Designing a minibinder against 6-carboxy-5,6,7,8-tetrahydropterin synthase

A glutamate sits on a loop just past the end of a β-strand in 6-carboxy-5,6,7,8-tetrahydropterin synthase. It marks one end of the site where an 82-residue minibinder is modelled against this bacterial enzyme. All the structures and binding outcomes that follow come from computation, and none has been measured.

Target sequence: MAETFTVRVQKEQFTFCAAHFITYEGDKCERLHGHNYRVAVELAGPLDQNAYVFDFIALKHLVRQLTEQLDHRMLVPLHNPHFRLEVGEQEVVLQYANRQWRFPRDDCVLLPLGNTTAELLAKYLAERIRSLLRDKGFLPYWLRVEIEEAPGQTATYTWTNEDR

Starting binder: GYIRHPKSALDDLILLLDIMRNASKELGKKGQTTLVLDNGFTEIRIKDAKLAKKVIKKVKKALKKKGAKESEIEVKLPKENQ

Predicted starting complex, target first:
């Protein structure tokens, strides 16, 4: 049996507050609302010369960097087939059927997602963390991101390095 | 002017927004570009003629790098005497 080492960061400070709404049932769209999201990140990898998988301080910094980009923003899903979007330099206009929202451009974060579900946000963060880790020369065996959108309601995305 | 393509030809919308922003910054022209996302297509609308030529050129380069066919791309160039 092969052994595996894992590190996990989670804390109340890995939170972001964001507004959104999703489409559901093929023909419905929620009213605008928000969540206080909590993030946990877990990864596995080999030990380095100091018997660390990855520096906790560096990992915490990466997670905070990403949550700060989402914090106090309207989450805009660029790939939702039910929305028409106009992204100008000053404003974002979002249309669903006969409903329209207009937001200051700087209040929005534009996400390459079809819906802003906790599941897809977890996947998005995992992809961003993988990219940042790769820039630091680190390739984990697997990476897991948990997004809690409300107490007891957590979605998890796991990426596994198939070349391991 | 505008450049329009199906989402399947280039779905890196952050790249498109960066092209638009960088071109606007280089030419000192603000408020001239809009990215429109509708079912099945992406369109970049550009009001200014110089900016349109620059943005369309850069977006076409990105589309060709992704293997997009010319027949999938719709372009409306600004007239010479704008």
């Amino acid at each position: 049996m092969a052994e595996t080492f894992t590190v996990r960061v989670q804390k109340e400070q890995f939170t972001f507050c964001a507004a959104h709404f999703i489409t559901y049932e093929g023909d419905k769209c929620e009213r605008l609302h928000g969540h206080n999201y909590r993030v946990a990140v877990e990864l596995a990898g080999p030990l380095d010369q100091n018997a660390y998988v990855f520096d906790f301080i560096a990992l915490k910094h990466l997670v905070r960097q990403l949550t700060e980009q989402l914090d106090h923003r309207m989450l805009v899903p660029l790939h939702n087939p039910h929305f028409r979007l106009e992204v100008g330099e000053q404003e974002v206009v979002l249309q669903y059927a006969n409903r329209q929202w207009r937001f200051p451009r700087d209040d929005c974060v534009l996400l390459p997602l079809g819906n802003t579900t906790a599941e897809l946000l977890a996947k998005y963060l995992a992809e961003r963390i993988r990219s940042l880790l790769r820039d630091k020369g680190f390739l984990p065996y697997w990476l897991r991101v948990e997004i809690e959108e409300a107490p007891g309601q957590t979605a998890t995305y796991t990426w596994t390095n198939e070349d391991r | 002017g505008y450049i329009r393509h199906p989402k399947s030809a280039l779905d890196d919308l952050i790249l498109l927004l960066d092209i638009m922003r960088n071109a606007s910054k280089e030419l000192g022209k603000k408020g001239q570009t809009t990215l429109v996302l509708d079912n099945g297509f992406t369109e970049i609308r550009i009001k200014d003629a110089k900016l349109a030529k620059k943005v369309i050129k850069k977006v076409k380069k990105a589309l060709k790098k992704k293997g997009a066919k010319e027949s999938e791309i719709e372009v409306k160039l600004p007239k010479e005497n704008q």

That glutamate, target E89, begins with hydrogen bonds to binder S24, G31 and T33. The binder's second strand pairs with the target's strand, backbone to backbone, joining binder L35 to target V87 and binder L37 to target L85. Its first helix rests against target L78, H79 and V87, and its D38 forms a salt bridge with target R84. Every swap is made in the binder, and the starting design is the first running best.

1. T34I, L37P and D38L alter the second strand, where T34 lies against target E86, L37 against target L78 and L85, and D38 against target R84. The variant looks like a large step backward in predicted binding, and it cannot be placed reliably on the target. Proline lacks the amide hydrogen used in strand pairing and leucine cannot form a salt bridge, so either may contribute.

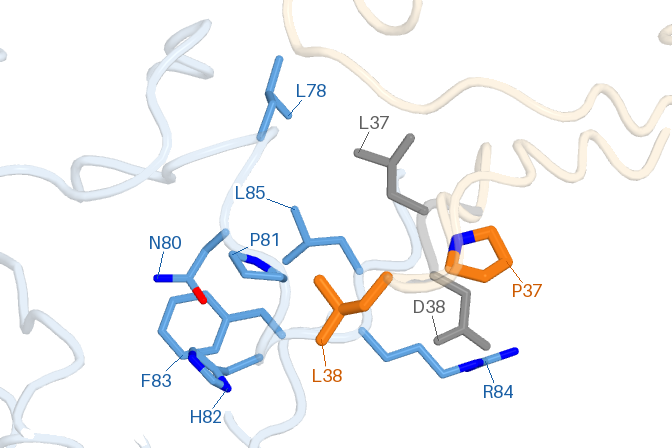
L37P and D38L are overlaid on the earlier pose near target L78, R84 and L85, with old side chains gray, new ones orange and target residues blue. Here and below, any dashes link polar atoms that lie close in one sampled model; the discussion ignores those that don't recur across predictions.

2. L13F replaces a helix residue touching target L78 and H79, while L35K and V36A replace the strand partner of target V87 and a neighbor that grazes target R84 to E86. Against the running best, the prediction is far worse, with no dependable pose. A bulkier ring or a new charge in the strand could disturb packing, but the effects cannot be separated.

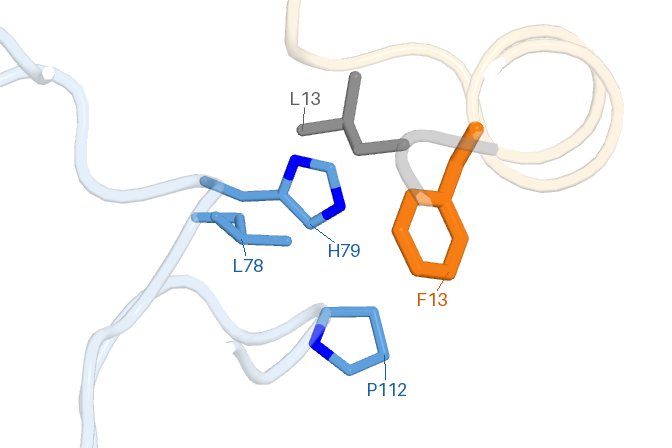
L13F is overlaid on the earlier pose beside target L78, H79 and P112.

3. T33K replaces a hydrogen-bond partner of target E89, and R45Y replaces a third-strand arginine close to the likewise positive target R84. Swap in both and the design ends up a far weaker binder in the model. Its position becomes uncertain. Both changes seem reasonable by charge alone, which suggests that local geometry or the binder's own fold matters more here.

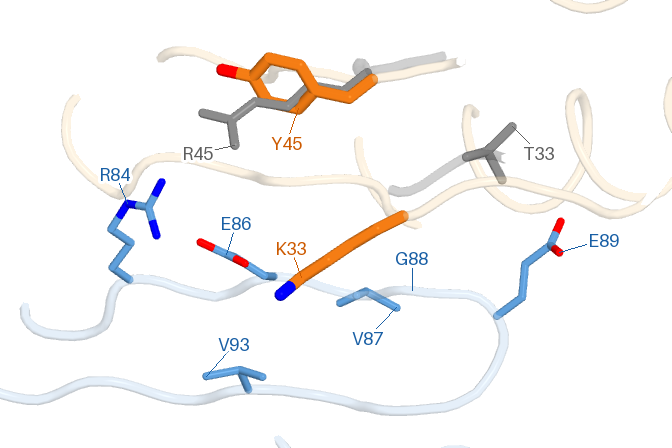
T33K and R45Y are overlaid on the earlier pose with target R84, E86 and E89.

4. K30N changes a loop lysine that only brushes target E89. The variant's affinity is estimated to be far lower than that of the running best, and no trustworthy pose emerges. So slight an original contact does not explain so large a loss.

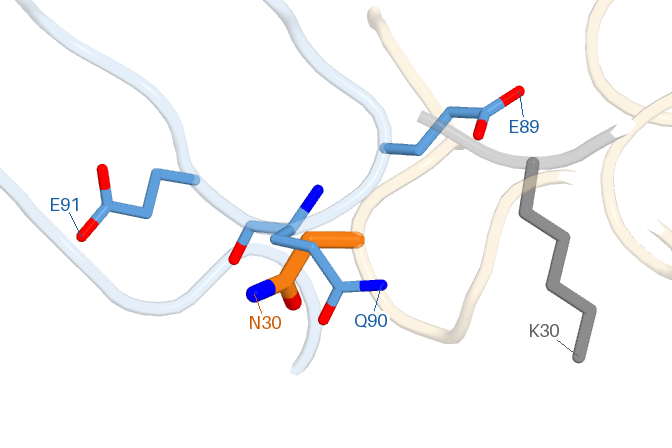
K30N is overlaid on the earlier pose near target E89, Q90 and E91.

5. K30Y puts an aromatic ring in place of the same lysine at the fringe of target E89. Carrying it, the binder forms a stronger predicted interaction, and this variant becomes the running best. Y30 still only brushes E89, and binder T33 loses its hydrogen bond to that residue, so the contacts leave the gain unexplained. Since tyrosine and asparagine both remove the charge, an effect on loop shape is more plausible than an electrostatic one.

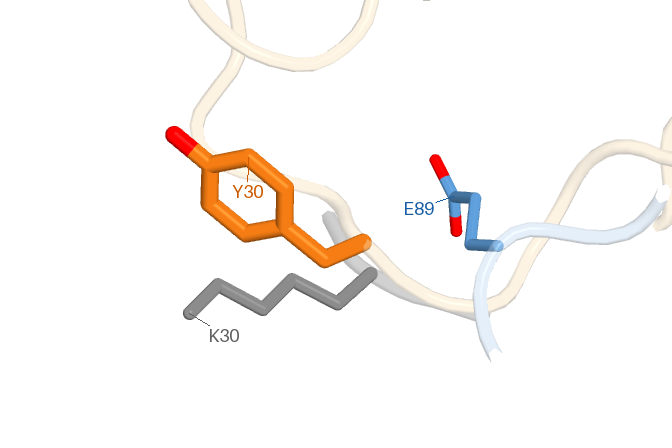
K30Y is shown beside target E89.

6. I14V and L17A shorten helix side chains resting on target L78 and V87, respectively, and G31S changes a loop glycine whose backbone bonds to target E89. With these swaps, predicted binding weakens sharply and the model offers no reliable placement. Thinner hydrophobic packing, a less flexible loop, or both may be responsible.

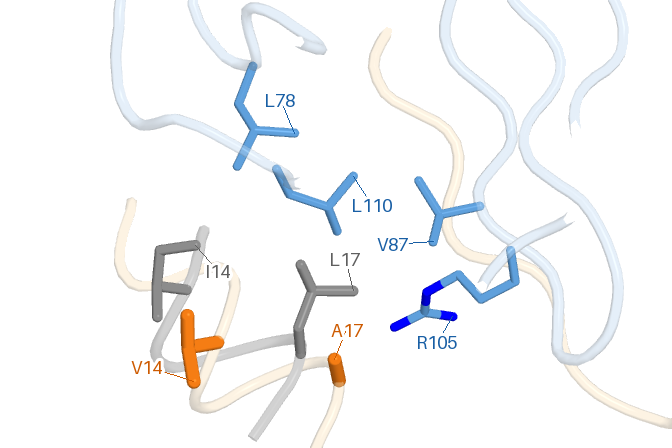
L17A and I14V are shown with target L78, V87, R105 and L110.

7. I14D and V36W replace residues that, in the running best, lie against target L78 and E86, respectively. In the model, the pair looks like a major setback, leaving the pose unresolved. Aspartate is probably a poor neighbor for leucine, and tryptophan may crowd the paired strands.

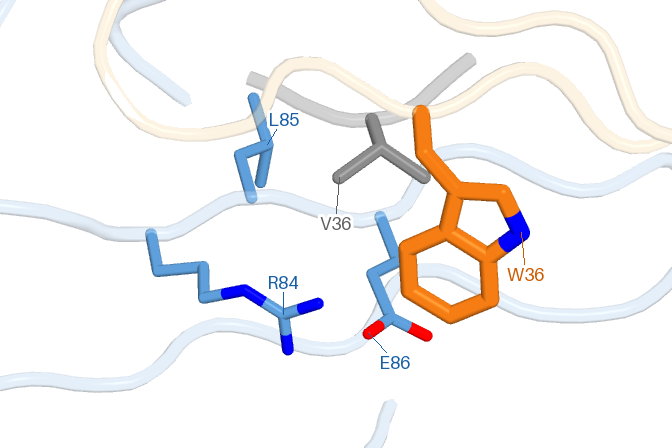
V36W is overlaid on the earlier pose next to target R84, L85 and E86.

8. K7I and L10V change a loop where K7 grazes target P81 and the L10 backbone bonds to target H79, while L37I changes the strand residue touching target L78 and L85. The computed comparison comes out far better, and all three swaps enter the running best. Neither new loop residue holds a steady contact, whereas I37 keeps the packing and the strand bond. Target E89 gains hydrogen bonds from binder T33 and loses the one from binder S24. The β-branched isoleucine may steady the strand, though this variant alone cannot assign credit.

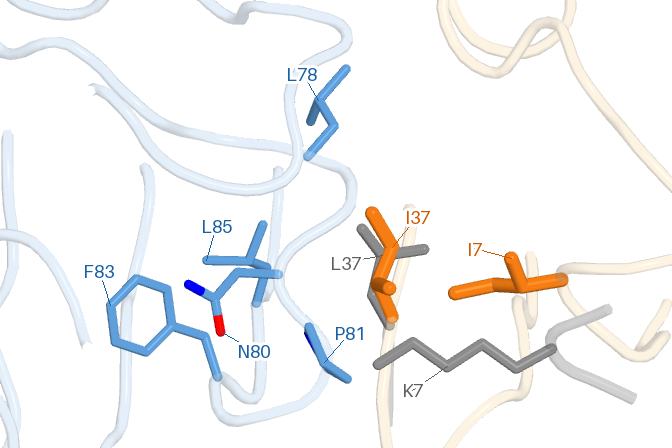
L37I and K7I are shown with target L78, P81, F83 and L85.

9. G31K replaces the glycine bonded to target E89, and D38L replaces the salt-bridge partner of target R84. Swap these in and the binder is expected to end up weaker. K31 keeps the backbone bond and reaches target Q90, but binder T33 loses its bonds to E89. L38 touches R84 without pairing with its charge. These polar losses seem to outweigh new contacts from binder D11 to target H79 and binder L17 to target V87.

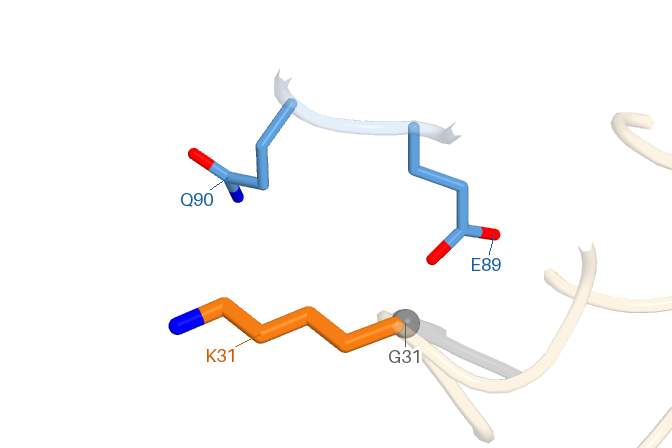
G31K is shown with target E89 and Q90.

10. L35R changes the residue paired with target V87, and D38E lengthens the acid facing target R84. Affinity is estimated to fall far below that of the running best. The strand bond and salt bridge survive, but the binder shifts, losing I14's packing against target L78 and T33's backbone bond to target E89. Arginine may suit the nonpolar V87 poorly, although the longer acid could also move the binder.

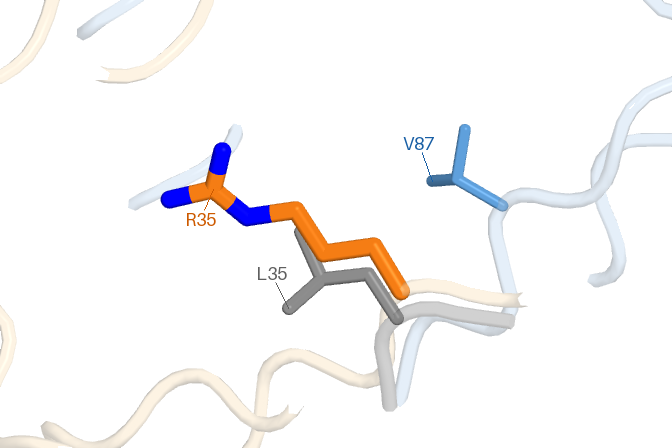
L35R is shown beside target V87.

11. L13A trims the helix leucine that rests against target L78 and H79. Carrying it, the binder forms a weaker modelled interaction than the running best. A13 scarcely reaches L78, and binder T33 loses its backbone bond to target E89. New contacts from binder L17 and S24 do not compensate, suggesting that leucine's hydrophobic bulk is useful here.

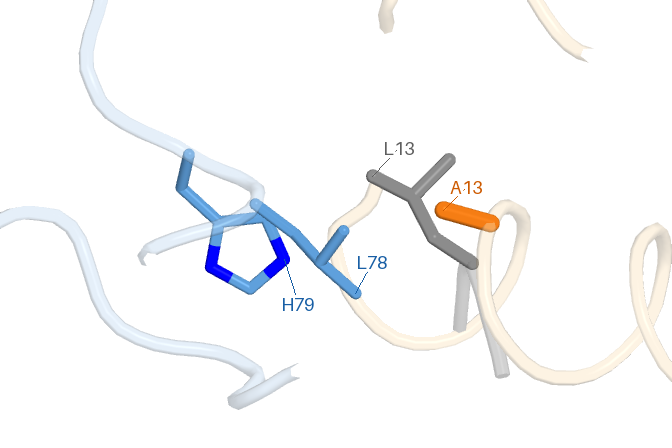
L13A is shown with target L78 and H79.

12. Q32R and T33I replace two residues hydrogen-bonded to target E89, while K66A changes a second-helix residue with no lasting target contact. With the three together, computed binding weakens greatly. R32 and A66 make no steady contact, and I33 only skims target V87 to E89. Losing the bonds from both 32 and 33 probably loosens this end of the interface.

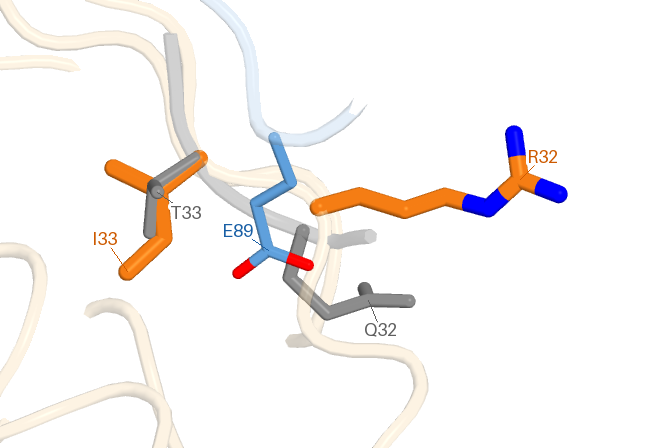
T33I and Q32R are shown beside target E89.

13. I37E puts an acid where isoleucine nestles against target L78 and L85 and pairs with the L85 backbone. The prediction looks like a long step backward, and no convincing pose remains. The likely cause is the cost of burying a charge beside two leucines.

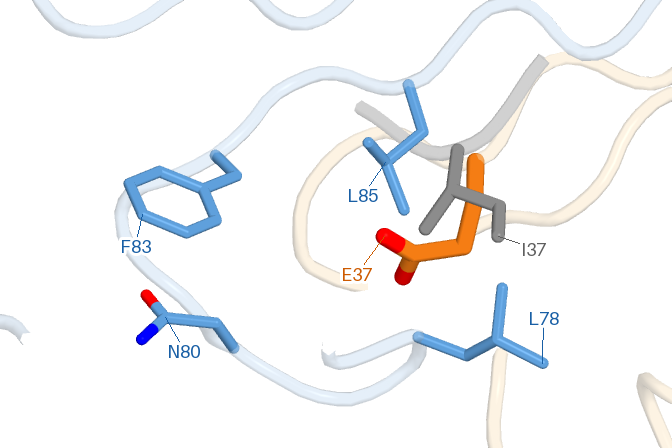
I37E is shown with target L78, N80, F83 and L85.

14. I37L returns that same isoleucine, next to target L78 and L85, to the original leucine. Relative to the running best, predicted binding is worse. L37 keeps its bond and packing with L85 but no longer packs against L78, while binder L17 gains contact with target V87. This isolates a benefit of isoleucine over leucine, plausibly because β-branching favors the strand conformation.

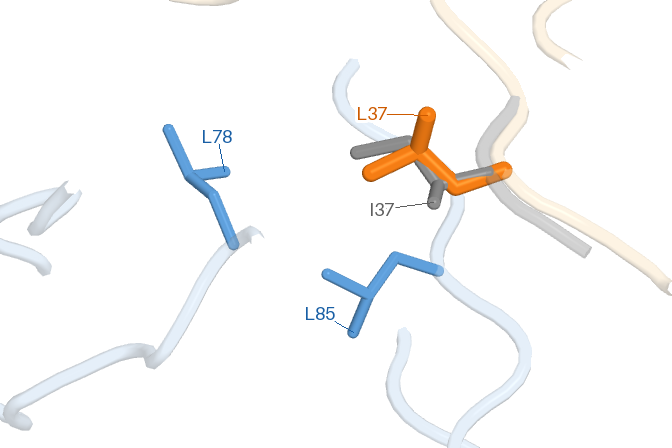
I37L is shown with target L78 and L85.

15. V36F enlarges a residue lightly touching target R84 to E86, and R45D reverses the positive charge near target R84. The variant's estimated affinity is much lower than the running best's. The binder adopts a different pose, with F36 against target H33 and D45 lacking a steady partner. A large ring at 36 may not fit the original arrangement, but the charge reversal could share the blame.

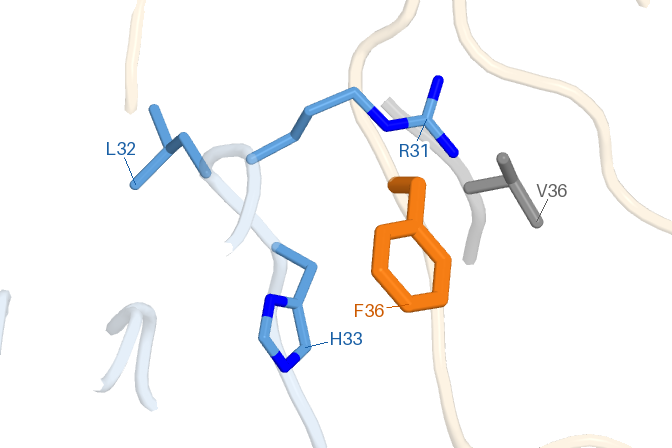
V36F is shown near target R31, L32 and H33, with the old binder overlaid on the new pose.

16. L17F enlarges a helix residue only loosely touching target L78, V87, R105 and L110, while G31D and D38G replace partners of target E89 and R84, respectively. Carrying all three, the binder is predicted to interact more weakly. F17 settles against target L78, V87 and L110, and D31 bonds to target Q90 while keeping its backbone bond to E89. However, the salt bridge disappears, and binder Q32 and T33 lose backbone bonds to E89. These losses, with repulsion between D31 and E89, may outweigh the added packing.

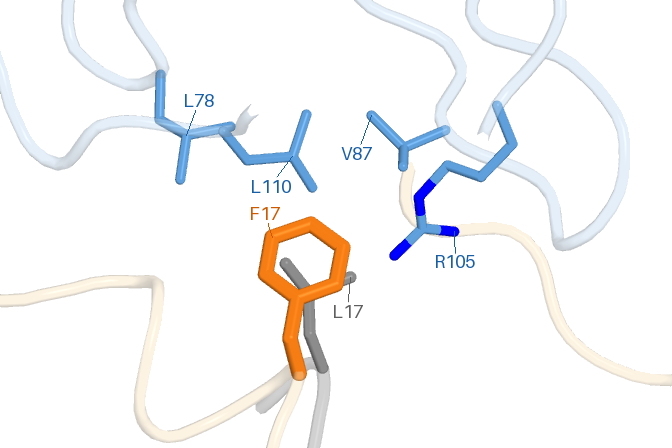
L17F is shown with target L78, V87, R105 and L110.

17. T34W replaces the threonine lying against target E86, and I37V shortens the isoleucine touching target L78 and L85. With this pair, predicted binding improves, and both swaps are kept. W34 spreads across target E86 and G88. V37 retains the strand bond but gives up the packing, and binder T33 loses its backbone bond to target E89. The broad ring may add useful surface while valine preserves β-branching, although neither swap is tested alone.

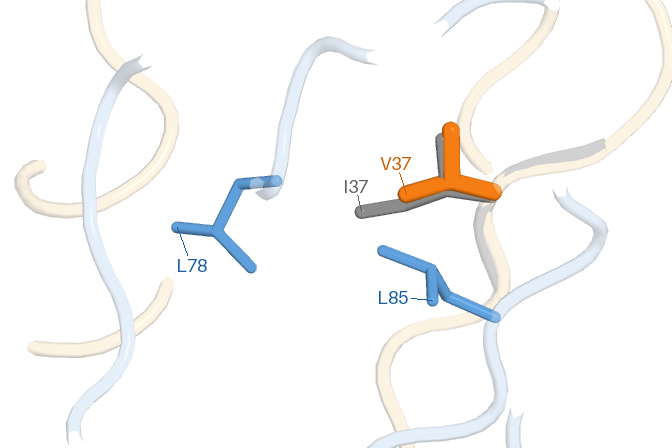
I37V is shown with target L78 and L85.

Variant 17 is the best overall. It differs from the start by K7I, L10V, K30Y, T34W and L37V, and it is predicted to bind far better, with a confidently modelled interface.

Final binder: GYIRHPISAVDDLILLLDIMRNASKELGKYGQTWLVVDNGFTEIRIKDAKLAKKVIKKVKKALKKKGAKESEIEVKLPKENQ

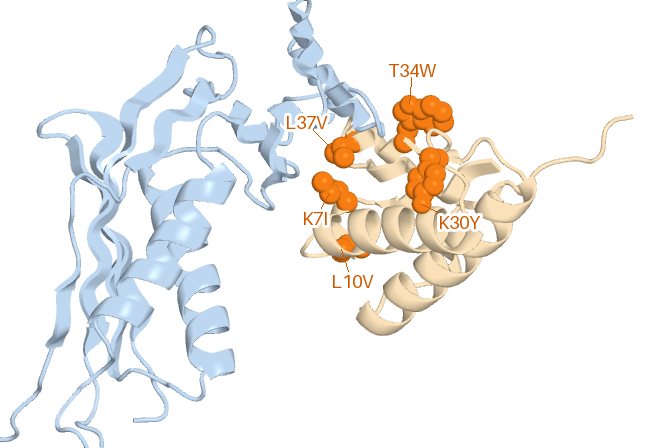
The final complex shows the target in pale blue and the binder in pale orange, with side chains that differ from the start as orange spheres.

The predictions favor a binder whose second strand pairs with target V87 and L85 through positions 35 and 37. They favor leucine at 35 and a β-branched hydrophobic residue at 37, either isoleucine or, together with W34 over target E86 and G88, valine. Beside this strand, nonpolar binder I7, L13 and I14 cover the patch formed by target L78 and H79. Polar contacts hold the ends, with binder G31 and T33 bonding to target E89 and binder D38 pairing with target R84. Tyrosine is preferred at binder position 30, for reasons the contacts do not reveal.

The clearest things to avoid in the binder, each tested singly, are glutamate or a return to leucine at 37, alanine at 13 and asparagine at 30. Combined swaps argue more tentatively against proline in the strand, a positive charge at 35, large rings at 36, an acid at 14, and giving up G31, T33 or D38.